# Recognition of an SRPBCC family protein by a helical minibinder

The target is an SRPBCC family protein from the Terrabacteria group, possibly a single domain of it: MAHIARTIEIDRPPEEIFDYITDLDRLTEWATMVKETRDLGERPIKQGTTFSQTVKAAGSVDIDCDWQVKQLERPRHVHYEATAPGGGEMQMSQTVTLLDGGRSRVEIDLDYEVPGGILGQIADKLVFEGQNEKEADASLANLKRILEGGESDTPRQ

The starting binder has 66 residues: NPFDFLSKETKQKLIPIVDIMIERFEDEYNYLHYSKNRKDPEIKRKMDTLLYLIYSLYAIRALLAQ

Structure prediction before any mutation:
Amino acid sequence: MAHIARTIEIDRPPEEIFDYITDLDRLTEWATMVKETRDLGERPIKQGTTFSQTVKAAGSVDIDCDWQVKQLERPRHVHYEATAPGGGEMQMSQTVTLLDGGRSRVEIDLDYEVPGGILGQIADKLVFEGQNEKEADASLANLKRILEGGESDTPRQ
Amino acid sequence: NPFDFLSKETKQKLIPIVDIMIERFEDEYNYLHYSKNRKDPEIKRKMDTLLYLIYSLYAIRALLAQ
């Protein structure tokens, strides 16, 4: 099981950040790895909500993941679990912590299994862990820019 | 590193070959992913095999590039 944890500080209150990151219809505005979210039956999301996604993986392949919200504690924490192709398990946590001065810290924690046994683990350690960290950093940077009034105020369809 | 017995020149010649293989397997995976038969158990098994091979090739490429 590989683990990725990345953080950013955003000059917005936790409720605003949390409501945006858990609005899964808007996920593609900031999350660079997500190509599509499907089958979201209820809004806002709650514990037990299920949905499917197409995500970019393994360099250039598009994979399907089936997600469920396992834990949700507005405005501080959400935990998702998924299965991916080949039966690999994934977990995603997003934590929003209030800081001094009305700022917040956002942390993304991703745990995932890679296909391919020992060779897959080597590929992950040498190649994909770093790529996934860069994508997480880019996604958090998008999030900061959007919420602080950045250039994505007018997203395209 | 299991490829340390190879010269740096040989490793550098092998990398483009591995890249071609990765590209072709990724293209086949995505073709199946967007096909209307992607939920067929036989197609899912083929896609799982392709993903295994793709990850293995990325590992080989990374070890050659060290």

The site has two main parts. A strand and loop, target A57 to D64, offer backbone hydrogen-bonding groups and two aspartates to binder helix 1. Binder helix 2 lies over the glycine-rich target loop V114 to G117 and a largely hydrophobic helical surface that includes L119, I122, A123, L126 and F128.

All structures here are modeled, and every effect on binding is a prediction, not a measurement. Each candidate is built on the incumbent, the best design so far, and compared with it.

## 1. A59G

Binder A59, in helix 2, rests against target L119, I122 and A123. Computed binding goes up, and the candidate becomes the incumbent. Glycine only grazes those residues, but binder S56 gains a hydrogen bond to the backbone of target G116, and binder I60 reaches target L119. Removing the methyl may let the helix settle more favorably.

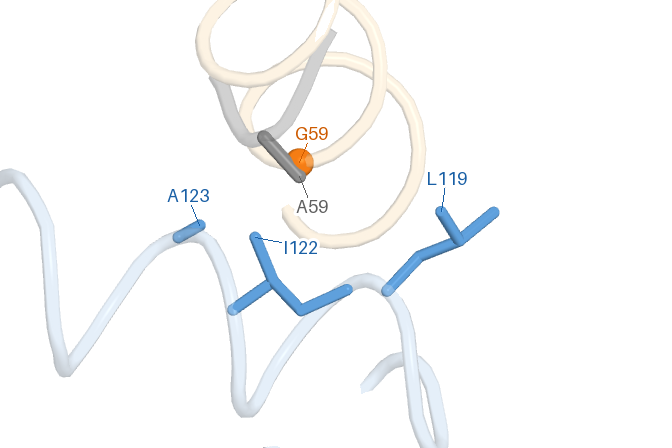
A59G beside target L119, I122 and A123, with the old side chain gray, the new one orange and target residues blue. These views use one predicted model apiece and draw its polar contacts as dashes; the text follows the consensus of the predictions, so the two can differ.

## 2. E26D/D48P

Binder E26, in helix 1, hydrogen-bonds to the backbone of target S60 and touches S60 and V61. Binder D48, in helix 2, bonds to the backbone of target G86. The pair sends computed binding down and is dropped. D26 still bonds to target S60, whereas P48 lies against target P85 and G86 without a hydrogen bond. Binder H33 also loses its bond to target D62. These losses, or proline's strain on a helix, could be responsible.

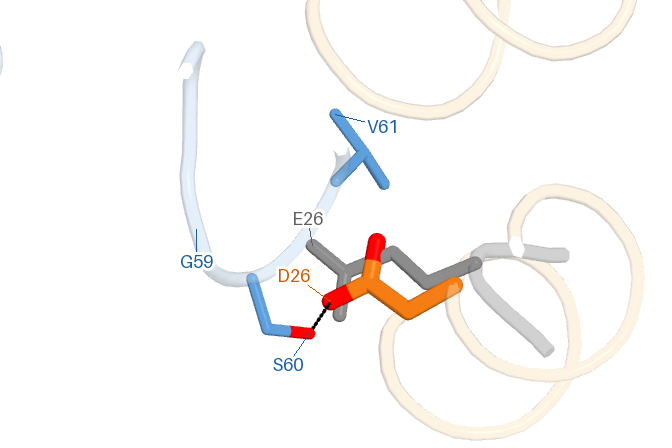
E26D with target G59, S60 and V61.

## 3. H33F/I60V

In helix 1, binder H33 bonds to the backbone of target D62 and touches D62 and I63. Binder I60 contacts target L119. Computed binding goes up, and both mutations are kept. F33 spreads across target T54, D62, I63 and D64, while V60 retains L119. Broader packing plausibly outweighs the lost hydrogen bond, though neither mutation is tested alone.

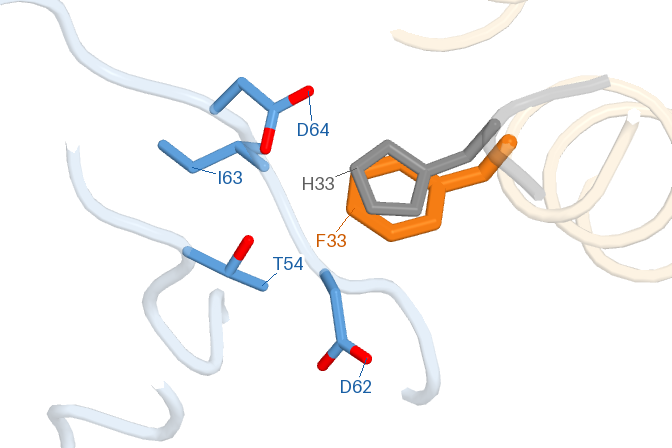
H33F with target T54, D62, I63 and D64.

## 4. F25H

Binder F25, in helix 1, has no lasting contact with the target. Computed binding goes down sharply, leaving no reliable bound arrangement, and the incumbent stands. Interface contacts do not explain this. The phenylalanine may support the binder's own fold in a way that polar histidine cannot.

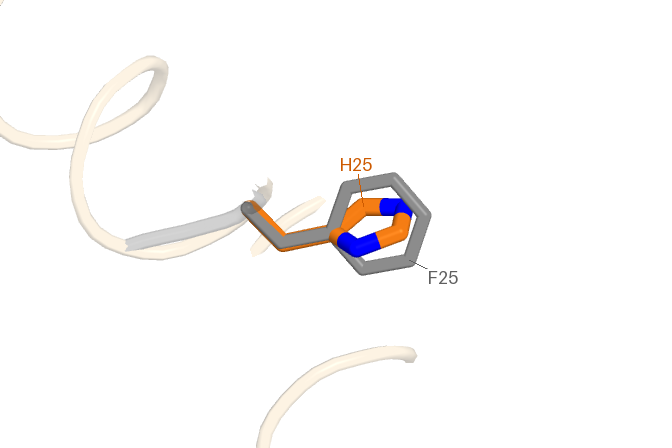
F25H, with no target residue near enough to draw.

## 5. N30D/V60E

Binder N30, in helix 1, bonds to the backbone of target S60, and binder V60 touches target L119. The candidate is rejected: computed binding goes far down, and its placement becomes uncertain. Aspartate lacks asparagine's donor group and adds negative charge near an acidic strand, while glutamate puts a charge beside a leucine. Either could be costly.

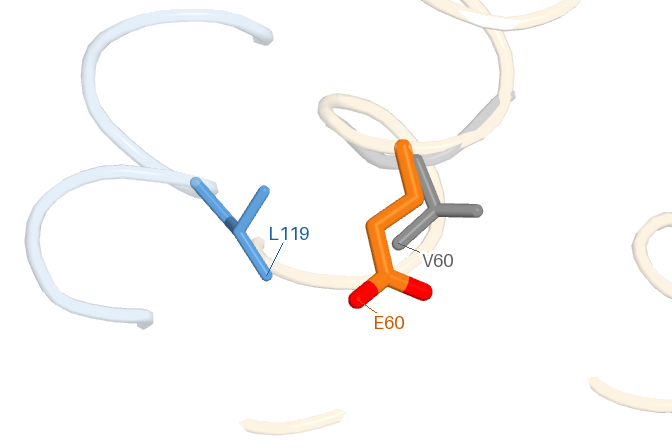
V60E beside target L119.

## 6. D48S/Y52H/Y55Q

All three positions lie in helix 2. Binder D48 touches target P85 and bonds to G86, binder Y52 rests on target G116, and binder Y55 spans target A58, V114, P115 and F128. Computed binding goes down steeply, with no dependable docking, so none is kept. Replacing both tyrosines with smaller polar residues probably removes much of the packing surface.

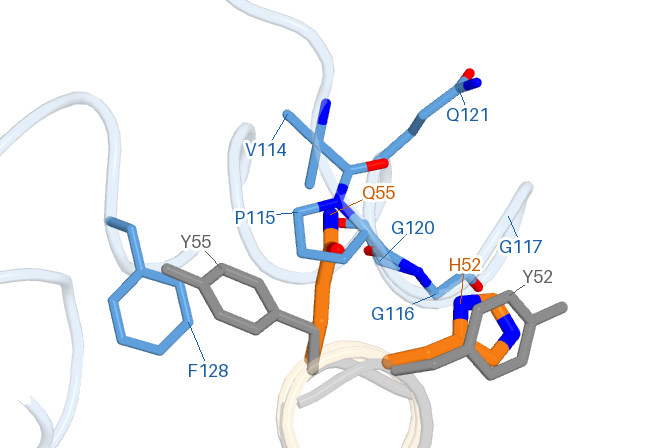
Y55Q and Y52H with target V114 to G117, G120, Q121 and F128.

## 7. N1G/Y52D

Binder N1, at the chain's start, makes no regular target contact, while binder Y52 covers target G116. Again computed binding goes down heavily, the complex is poorly defined, and the incumbent stays. Y52D is the likelier cause, since a short carboxylate cannot cover exposed backbone as a flat ring does.

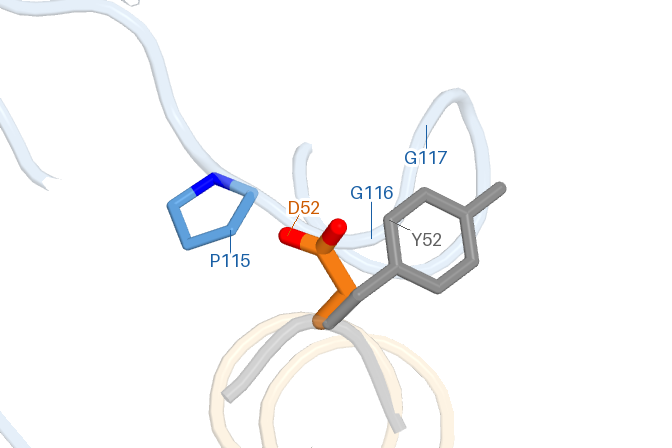
Y52D with target P115, G116 and G117.

## 8. Y52F

This mutation removes only the hydroxyl from binder Y52, the residue over target G116. Computed binding goes far down, no trustworthy complex emerges, and tyrosine is retained. An aromatic ring alone is evidently insufficient. The hydroxyl seems to matter, although the modeled contacts show no hydrogen bond to account for it.

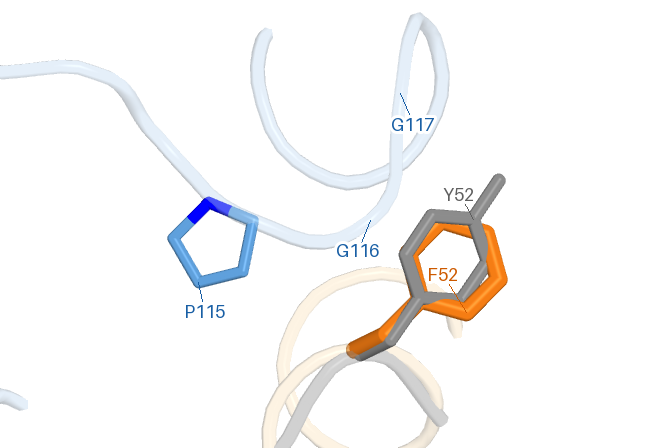
Y52F with target P115, G116 and G117.

## 9. G59V

Binder G59 lies just within reach of target L119, I122 and A123. With valine, computed binding goes down, so glycine stays. V59 packs against all three, yet elsewhere binder Y29 loses contact with target D62 and binder K39 loses its salt bridge to target D64. Since glycine outperforms both alanine and valine, bulk here may shift the whole binder unfavorably.

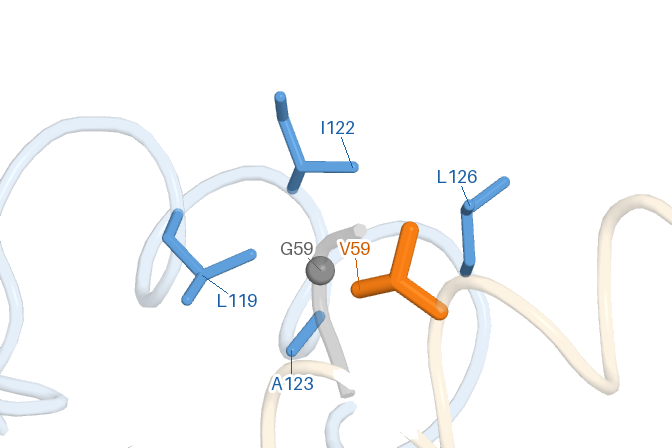
G59V with target L119, I122, A123 and L126.

## 10. L51I/S56D/Q66N

In helix 2, binder L51 touches target P85 and P115, and binder S56 bonds to the backbone of target G116 and touches L119. Binder Q66, at the chain's end, brushes target L126. Computed binding goes down by a wide margin, and the set is discarded. I51 keeps only target P115, D56 bonds to the backbone of target G120 instead of G116, and N66 has no stable contact. A carboxylate beside target L119 is one plausible cost, but the three effects cannot be separated.

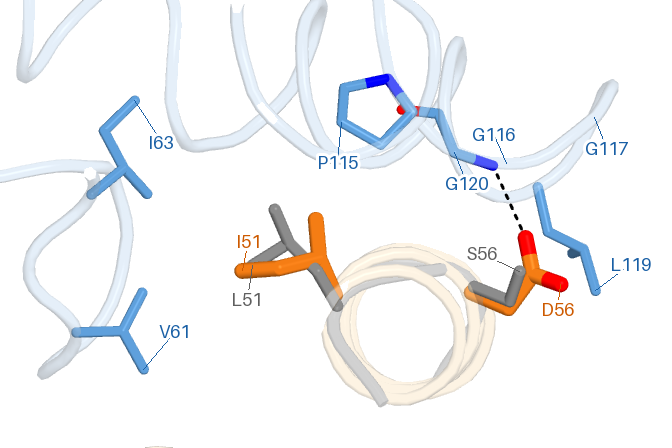
S56D and L51I with target V61, I63, P115 to G117, L119 and G120.

## 11. F5H/I43V/R45A

Binder F5 sits in the opening loop, with I43 and R45 early in helix 2, and none holds a contact with the target. Computed binding goes up, making this the incumbent. The replacements also stay clear of the target, while binder E26 gains a further hydrogen bond to target S60. The benefit is presumably indirect and cannot be assigned to one mutation.

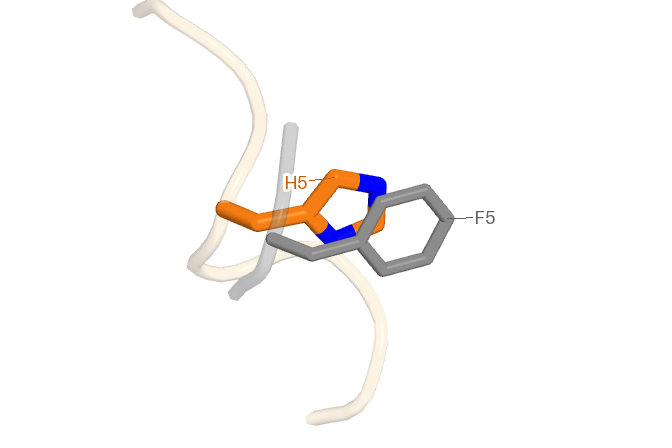
F5H, with no target residue close enough to show.

## 12. L51E

Binder L51 now lies against target I63 and P115. Glutamate sends computed binding far down, leaves the docking unresolved, and is not adopted. The leucine links the two parts of the site through nonpolar contacts, and a charge buried there would probably lose its water without compensation.

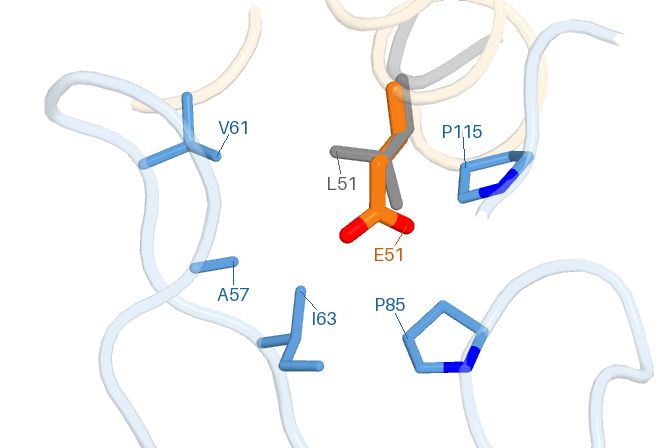
L51E with target A57, V61, I63, P85 and P115.

## 13. Y34F/Y52K/S56T

Binder Y34, in helix 1, hydrogen-bonds to target D62. Binder Y52 covers target G116 and G117, and binder S56 bonds to the G116 backbone beside target L119. The incumbent holds, as computed binding goes down sharply and no convincing placement remains. Losing Y52 may be enough, given Y52F, though the missing hydroxyl at 34 or threonine's extra methyl could contribute.

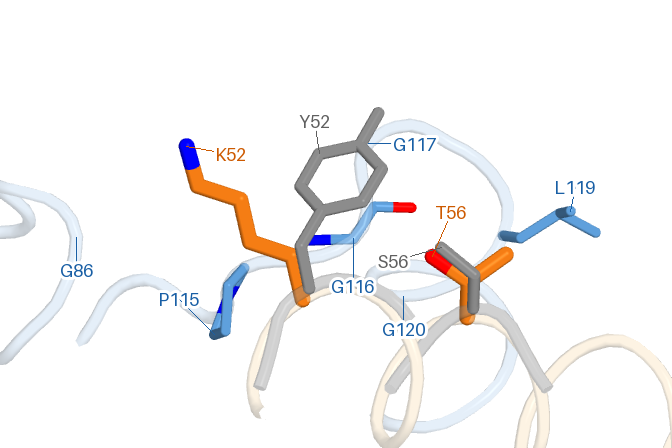
S56T and Y52K with target G86, P115 to G117, L119 and G120.

## 14. E26D/Y29N/L63M

Binder E26 bonds to target S60 and touches V61. One helical turn along, binder Y29 lies on target V61 and D62 and bonds to the D62 backbone. Binder L63, in helix 2, meets target I122. Computed binding goes down greatly, without a credible complex, and all three are dropped. Shortening two neighbors may loosen the hold on the target strand, but no single cause is isolated.

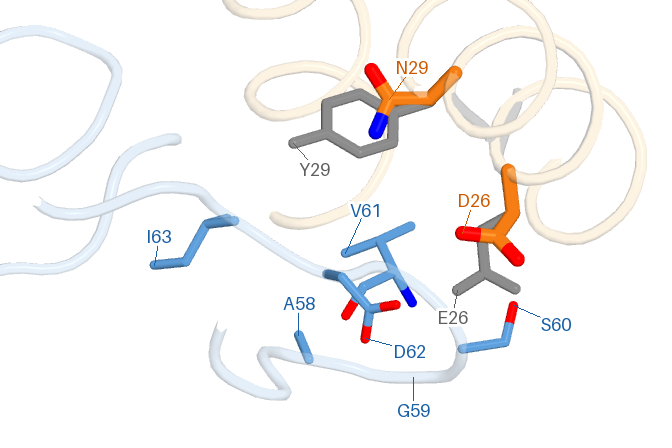
E26D and Y29N with target A58 to I63.

## 15. R38M

Binder R38, in the loop between the helices, forms a salt bridge with target D64 but also sits near the target's own R38. Computed binding goes down, and the arginine is kept. M38 scarcely reaches target D64, and binder E26 loses one bond to target S60. The salt bridge appears to be worth more than relief from the nearby positive charge.

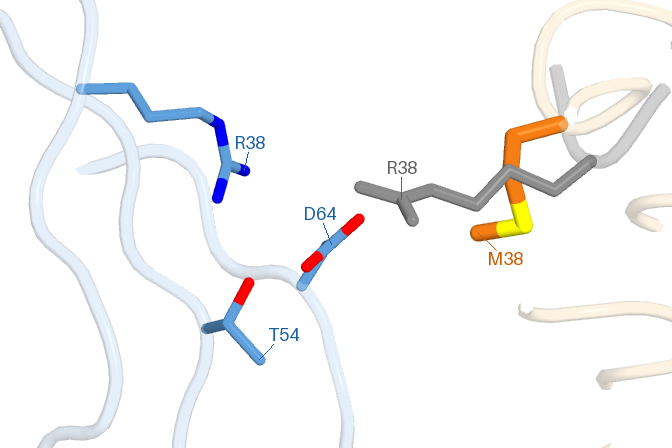
Binder R38M with target R38, T54 and D64.

## 16. P16A/Y34H

Both positions are in helix 1, where binder P16 has no persistent target contact and binder Y34 bonds to target D62. Computed binding goes up, and both mutations are carried forward. Neither new residue holds a target contact. Binder Y58 gains packing against target A58, while binder N30 loses its bond to target S60. Replacing proline may steady the helix, though its share is unknown. The bond from Y34 is dispensable in this combination.

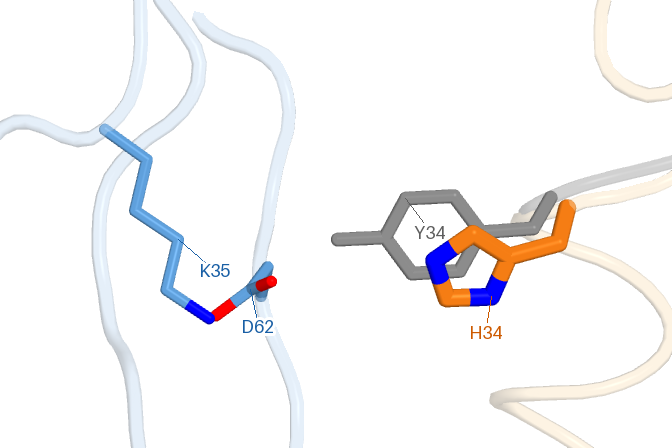
Y34H with target K35 and D62.

## The resulting design

Candidate 16 is the best overall, combining F5H/P16A/H33F/Y34H/I43V/R45A/A59G/I60V. Its computed binding is far above that of the starting design, and its interface is modeled with confidence.

Final sequence: NPFDHLSKETKQKLIAIVDIMIERFEDEYNYLFHSKNRKDPEVKAKMDTLLYLIYSLYGVRALLAQ

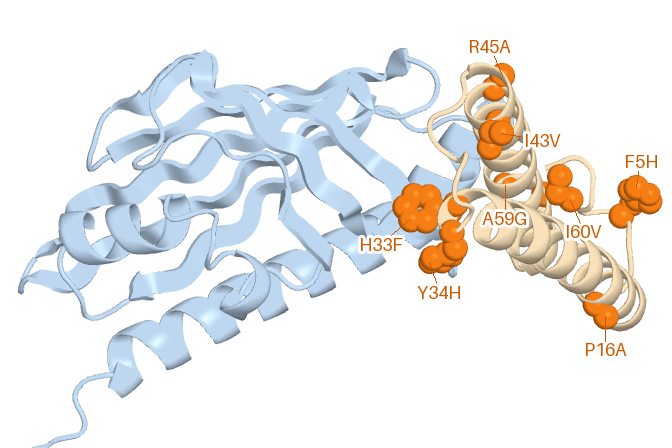
The final complex, with the target pale blue, the binder pale orange and side chains that differ from the start as orange spheres.

## What this target wants from a binder

Along the target's strand and adjoining loop, the predictions favor binder E26 bonding to target S60, with aromatic rings at binder 29 and 33 lying across target V61 to D64. They also favor a positive side chain at binder 38, which joins binder K39 in pairing with target D64.

Over the glycine-rich loop, the favored binder has a nonpolar leucine at 51 and tyrosine specifically at 52. Binder D48 and S56 bond to the target backbone, and Y55 and Y58 reach target A58 and F128, although these four are never varied alone. Against the target's hydrophobic helix, the models prefer glycine at binder 59, with nonpolar residues at 60, 62 and 63 meeting target L119, L126 and I122.

The predictions argue against charge at binder 51, bulk at 59, replacement of Y52 and histidine at 25. Less certainly, they disfavor acidic residues at binder 30, 56 and 60 and proline at 48.